Interface variants of a minibinder against antihemorrhagic factor HSF

The target was the cystatin fetuin-A-type domain of antihemorrhagic factor HSF from Protobothrops flavoviridis: VRGDLECDDKEAKNWADDAVRYINEHKLHGHKQALNVIKNICVVPWNGDLVAVFLELNLLETECHVLDPTPVEKCTVRQQHNHAVEMDCDAKIMFNVETFKRDVFVKCH

The starting design was an 84-residue helical minibinder: QPPLTDNQALARMLRLLRQAHAGEQLVAAGRPGPSLETVREWQREFRRADRVLRRIPNPRNRRAAARLSRVTARKINRLLRAAQ

Predicted complex (target, then binder):
């Protein structure tokens, strides 16, 4: 699977933003994550009305706690020992082309 | 200009689907939809991507891609009629 062959910048970012929103909305503790790099995207036809979008993402921890109402794009990137705090996540978005319903599955490392 | 790969064609078709769906929502809400020029551009991009999707070797994947194409075409055609 090749990320550079799978998307235009806009479409890949749209899917990645969906995954990041899901991550931030489902964190119970810690700080909001901001999208840094889309490492890979792959679109795979599935069964019936479903398409699967697979993402490999690099995220940056922000200074905003997940309960802070501040939008993540306004949050400063957190620094520890003069380095940004990075997190890599794999996401799968199961998208229904008829209903536009999305089911998101994420695993971060 | 290299031809689209299968995955590139799928991604572009999915973008077209989302764009057309958003246009349908605007029209349904009584707001201005995409212009005729924009919808004609979407038709051209649709044809380019669909040509590649029709040649996907794996028949299961080809059937799923055909469903994506059919839904997308239906939406674009509705917007074309609305723009004329």

The site was a nonpolar patch, including target W15, V43, P45, F95, V97 and F100, bordered by the acidic D8, E11, D18, D49 and E98. The binder met it with helices 1 and 3. Nothing was measured experimentally; all structures and binding effects are computational predictions. Each mutant was built on the running best and compared with it.

R18M was predicted to be beneficial. In helix 1, the arginine had formed salt bridges with target E11 and D18 and touched W15, but lay near the like charge of target R102. Methionine nestled against target W15, F95 and F100, and binder K75 also reached F100. Aromatic packing and relief from repulsion probably outweighed the lost salt bridges. This mutant became the running best.

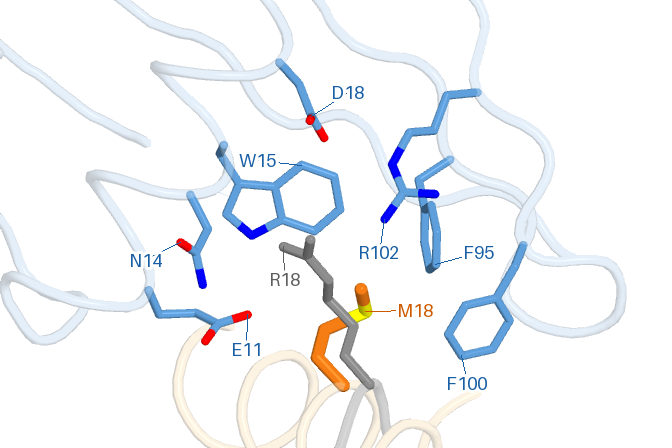
R18M, with the old side chain in gray, the new one in orange and target residues including W15, F95, F100 and R102 in blue. Dashes in these pictures mark polar contacts in a single prediction; only those that persist from model to model count as bonds in the text.

L10R+R67K was predicted to be neutral and was not kept. Binder R10 retained leucine's contacts with target V43 and P45 and added a hydrogen bond to the V43 backbone. In helix 3, K67 exchanged arginine's hydrogen bond to the target G48 backbone for salt bridges with D49 and E98. Packing lost at binder N61, L68 and V71 may have offset these gains.

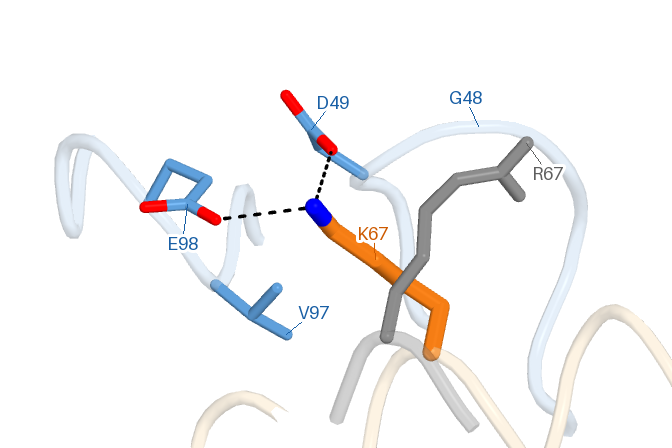
R67K beside target G48, D49, V97 and E98.

N7S+K75Q left predicted affinity essentially unchanged and was set aside. Binder N7 had only grazed target E6 and V43, and serine made no consistent contact. Q75 loosened the packing on target F100, and binder R15 drew away from target E11, suggesting that these contacts contributed little.

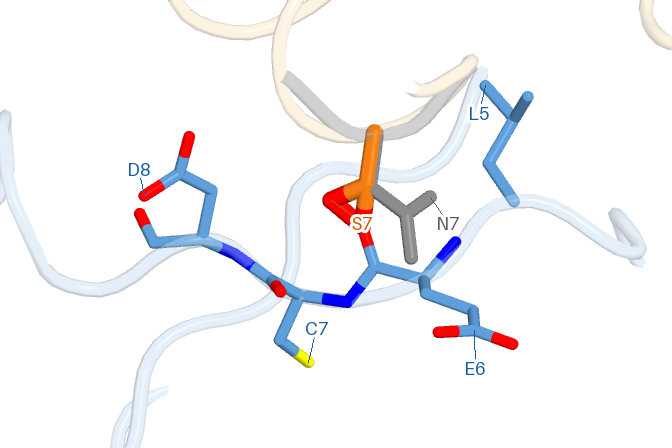
N7S near target L5, E6, C7 and D8, with the old binder laid onto the new pose.

Predicted affinity was lower for Q8E+L14V. Binder L14 had lain against target W15, V43, V51 and F95, whereas the shorter valine reached only W15 and V51. Binder E8 gave up glutamine's contact with target E6 and brushed D4. Either thinner packing or added negative charge near acidic residues could have been responsible.

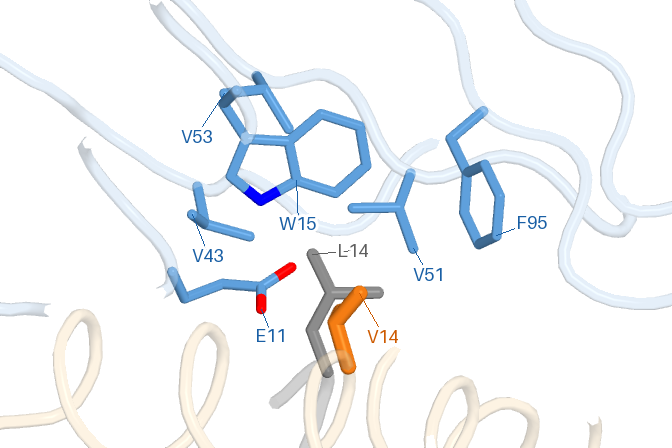
L14V among target W15, V43, V51 and F95.

L17F+M18A was predicted to be severely damaging. The mutant could not be placed reliably on the target, so its contacts were unknown. Binder L17 had covered target V97 and F100, and M18 the aromatic cluster; crowding at one position and a cavity at the other were both plausible.

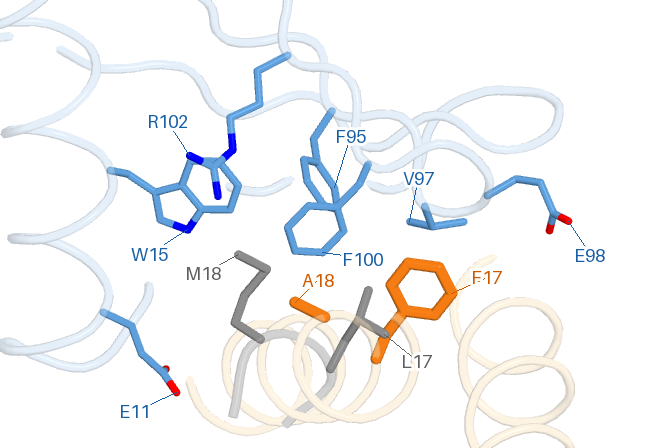
L17F+M18A with target W15, F95, V97 and F100.

L14I was predicted to destabilize the complex greatly. Like valine, isoleucine kept target W15 and V51 but lost V43 and F95. Because it matches leucine in size, the penalty pointed to shape: branching next to the backbone apparently suited this pocket poorly.

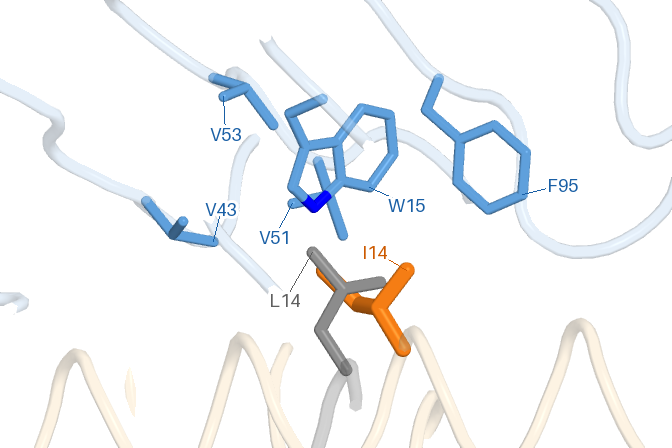
L14I among target W15, V43, V51, V53 and F95.

For L10H+M18A, predicted affinity was far lower. No dependable binding mode emerged to replace the packing of binder L10 on target V43 and P45, or of M18 on target W15, F95 and F100. Both mutants containing M18A fared badly, casting suspicion on the truncation, although it was never tested alone.

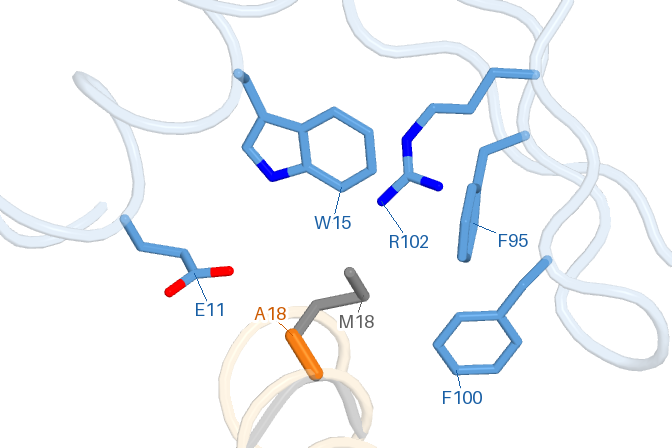
M18A near target W15, F95 and F100, with the variant laid onto the earlier design's pose.

M18F+A64F was predicted to be strongly deleterious. Binder F18 kept target F95 but traded W15 and F100 for R102, while F64 in helix 3 added target V51 to its P45 contact. Binder L14 lost target V43, and binder V71 lost target E98. The rings may have shifted the helices, at a cost that new salt bridges from binder R12 and R15 to target E11 did not repay.

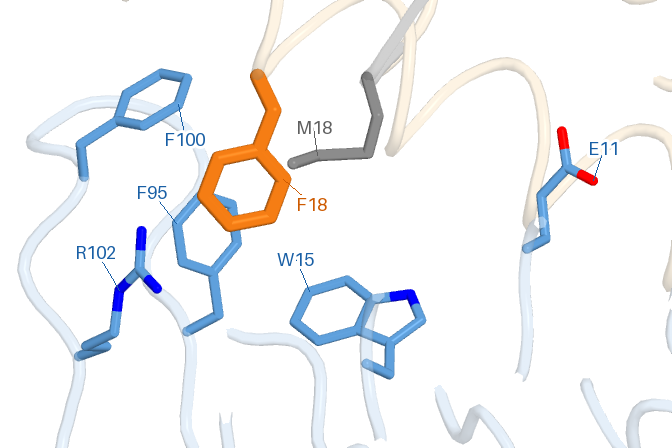
M18F beside target W15, F95, F100 and R102.

Predicted affinity fell sharply with R15K+H21V. Binder R15 had paired with target D8 and leaned on E11, while H21, farther along helix 1, had rested on target F100. The mutant's placement was too uncertain to show which change mattered.

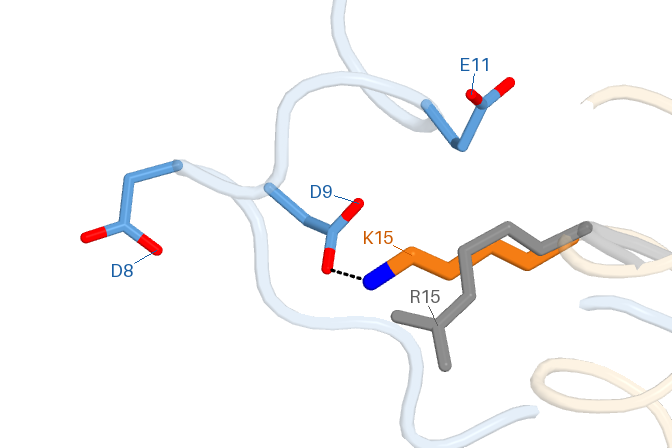
R15K near target D8, D9 and E11.

L17F+H21M was predicted to be highly damaging. Both original side chains had touched target F100, and no trustworthy arrangement of the complex was found after their replacement. Disturbed packing around that ring was a possible cause, but neither edit was isolated.

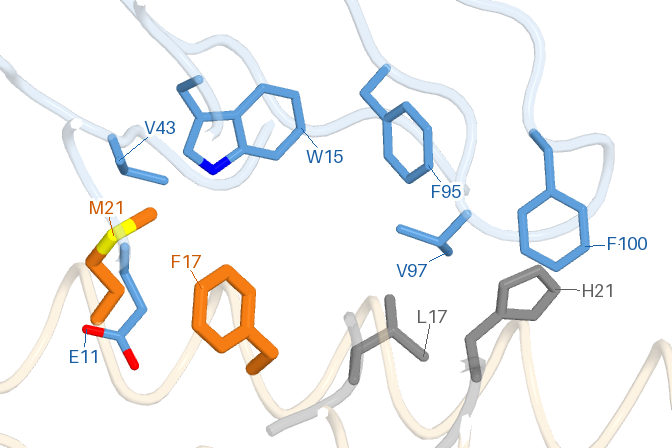
L17F+H21M with target F95, V97 and F100.

M18W was predicted to destabilize the complex. Tryptophan retained target F95 and F100 but, like phenylalanine, lost W15. A flexible methionine seemed better able than a rigid ring to fit among these aromatic residues.

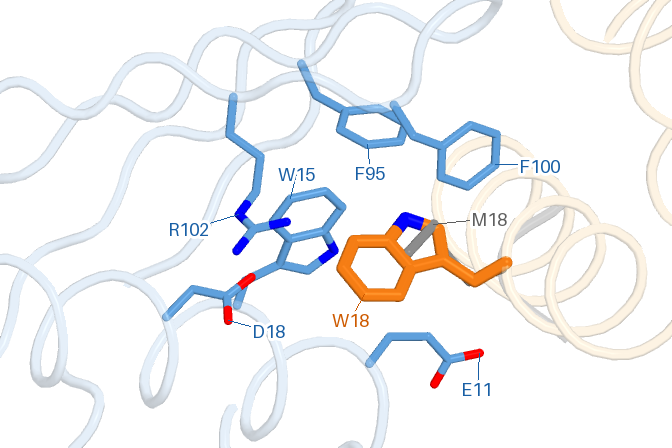
M18W among target W15, F95, F100 and R102.

N7D+A11E gave much lower predicted affinity. Binder D7 lost asparagine's faint contacts, and binder E11 pressed on target V43, which alanine had scarcely reached. The new carboxylates in helix 1 may have been repelled by nearby target acids such as E6, and placing a charge against valine was probably also costly.

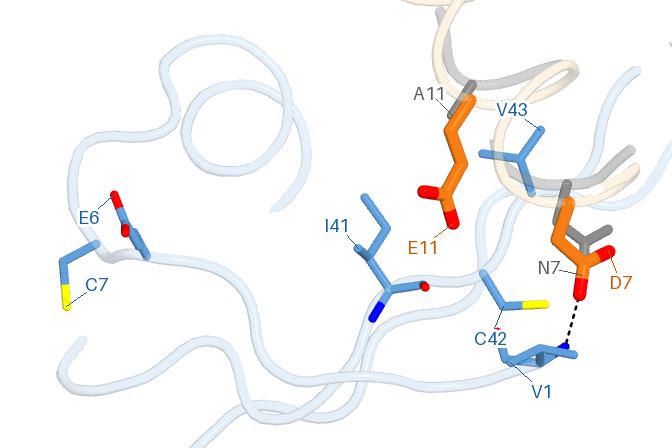
N7D+A11E near target E6, C7, I41 and V43.

R67M was predicted to be markedly deleterious. Arginine had lain against target G48 and hydrogen-bonded to its backbone, whereas the mutant had no credible docked position. Methionine offers neither that hydrogen bond nor a charge to complement target D49 and E98, which may explain the loss.

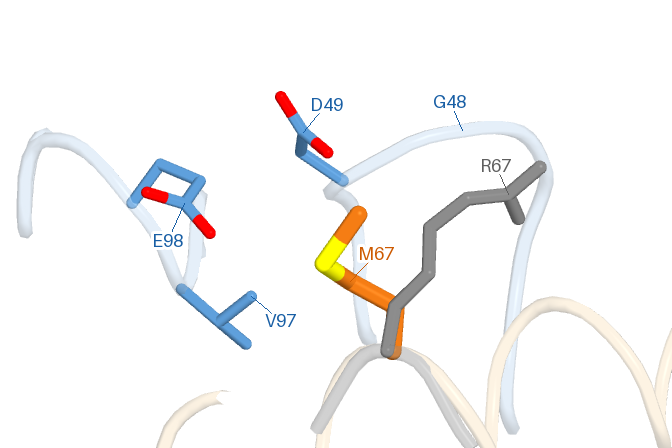
R67M beside target G48, D49, V97 and E98.

With H21Y, predicted affinity was lower. Tyrosine rested on target F100 just as histidine had, so the contacts did not explain the difference.

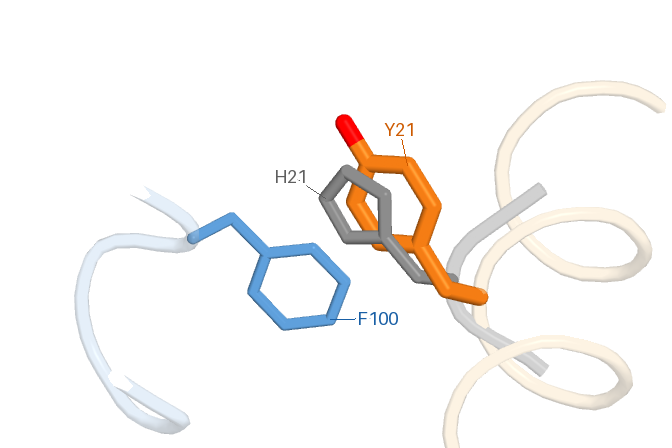
H21Y next to target F100.

Q8H was predicted to be tolerated, without gain, and was not retained. Glutamine's packing on target E6 faded to a glancing touch, consistent with a peripheral role for binder position 8.

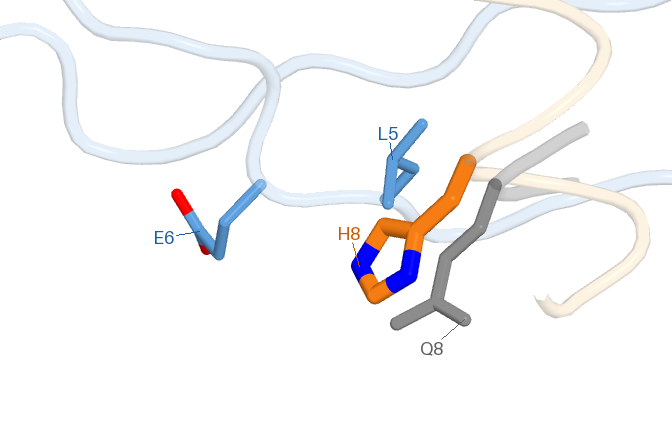
Q8H near target L5 and E6.

L17I was predicted to be damaging. Isoleucine stayed on target F100 but no longer reached V97. As at binder position 14, moving the branch toward the backbone appeared to cost useful nonpolar packing.

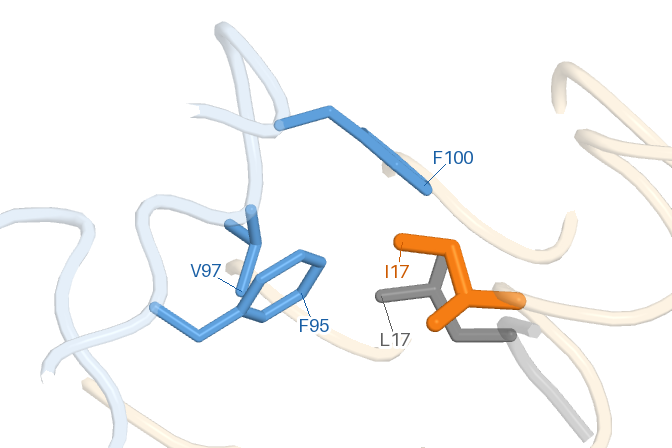
L17I with target F95, V97 and F100.

R67L was predicted to destabilize the complex severely. Leucine could not supply arginine's hydrogen bond to target G48, and the mutant's orientation was unresolved. Together with R67M and the tolerated mutant containing R67K, this suggested a need for a positive, hydrogen-bonding side chain here.

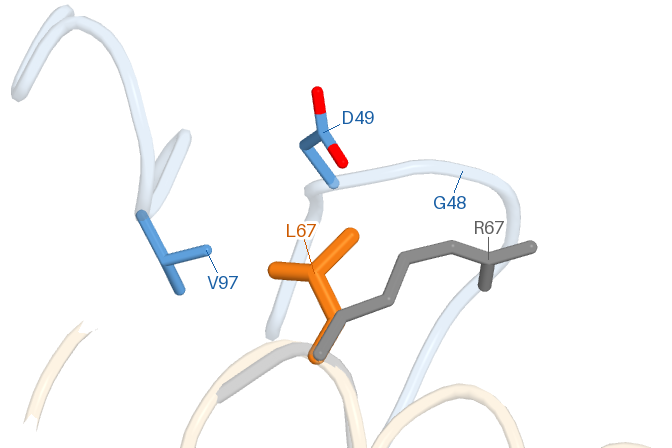
R67L near target G48, D49 and V97, with the variant laid onto the earlier design's pose.

A11F+N61Q was predicted to be highly advantageous. Where binder A11 had only skimmed target C7 and V43, phenylalanine packed against the strand residues I41 and V43. Binder Q61 kept asparagine's contact with target P45; nearby, binder R60 and A64 gained target N47, and binder A65 gained P45. The ring plausibly filled unused nonpolar space, but helix 3 also made new contacts, so neither edit could be credited alone. Both joined R18M in the running best.

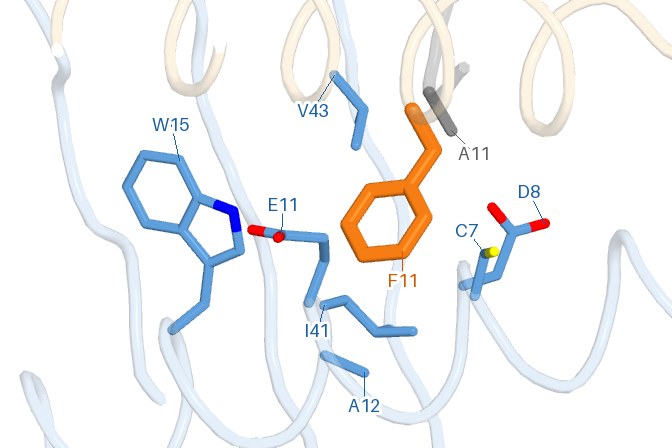
A11F among target C7, E11, A12, I41 and V43.

Predicted affinity was higher with L10A+R48V, and both edits were kept. Binder A10 preserved leucine's contacts with target V43 and P45, while position 48 in helix 2 had no lasting target contact before or after. Binder F11 and R15 gained target D9, and binder R12 formed a salt bridge with target E6. The smaller alanine may have let helix 1 settle differently, though an indirect effect of V48 could not be excluded.

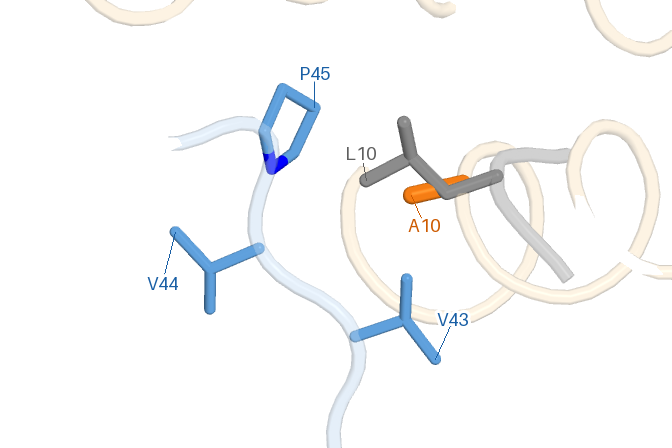
L10A beside target V43, V44 and P45.

The best design overall carried L10A+A11F+R18M+R48V+N61Q and had far higher predicted affinity than the start: QPPLTDNQAAFRMLRLLMQAHAGEQLVAAGRPGPSLETVREWQREFRVADRVLRRIPNPRQRRAAARLSRVTARKINRLLRAAQ

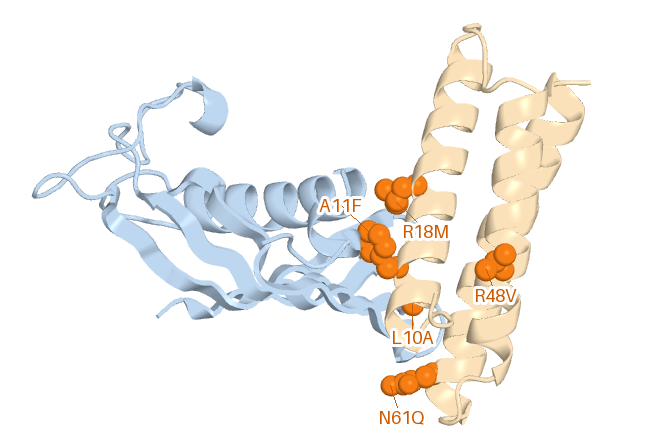
The whole final complex, with the target in pale blue, the binder in pale orange and side chains that differ from the start as orange spheres.

Against this target, the predictions favored a closely fitted nonpolar face on binder helix 1. It comprised leucine at 14 against target W15, V43 and F95, leucine at 17 against target V97 and F100, and methionine at 18 among target W15, F95 and F100. Histidine was preferred to tyrosine at binder position 21. Phenylalanine at 11, over target I41 and V43, and alanine at 10 were also favored, each as part of a pair of edits. In helix 3, binder A64 and A65 lay on target P45, and binder L68 on target V51 and V97. Positive side chains met the acidic border, with binder R12 and R15 at target E6 and D9, binder R74 at target E98, and binder R67 at target D49 and E98.

The predictions disfavored β-branched residues at binder positions 14 and 17, arginine or large rings at 18, and nonpolar residues at 67. On the less certain evidence of paired edits, they also argued against alanine at 18, phenylalanine at 17 and acidic residues at 7 and 11.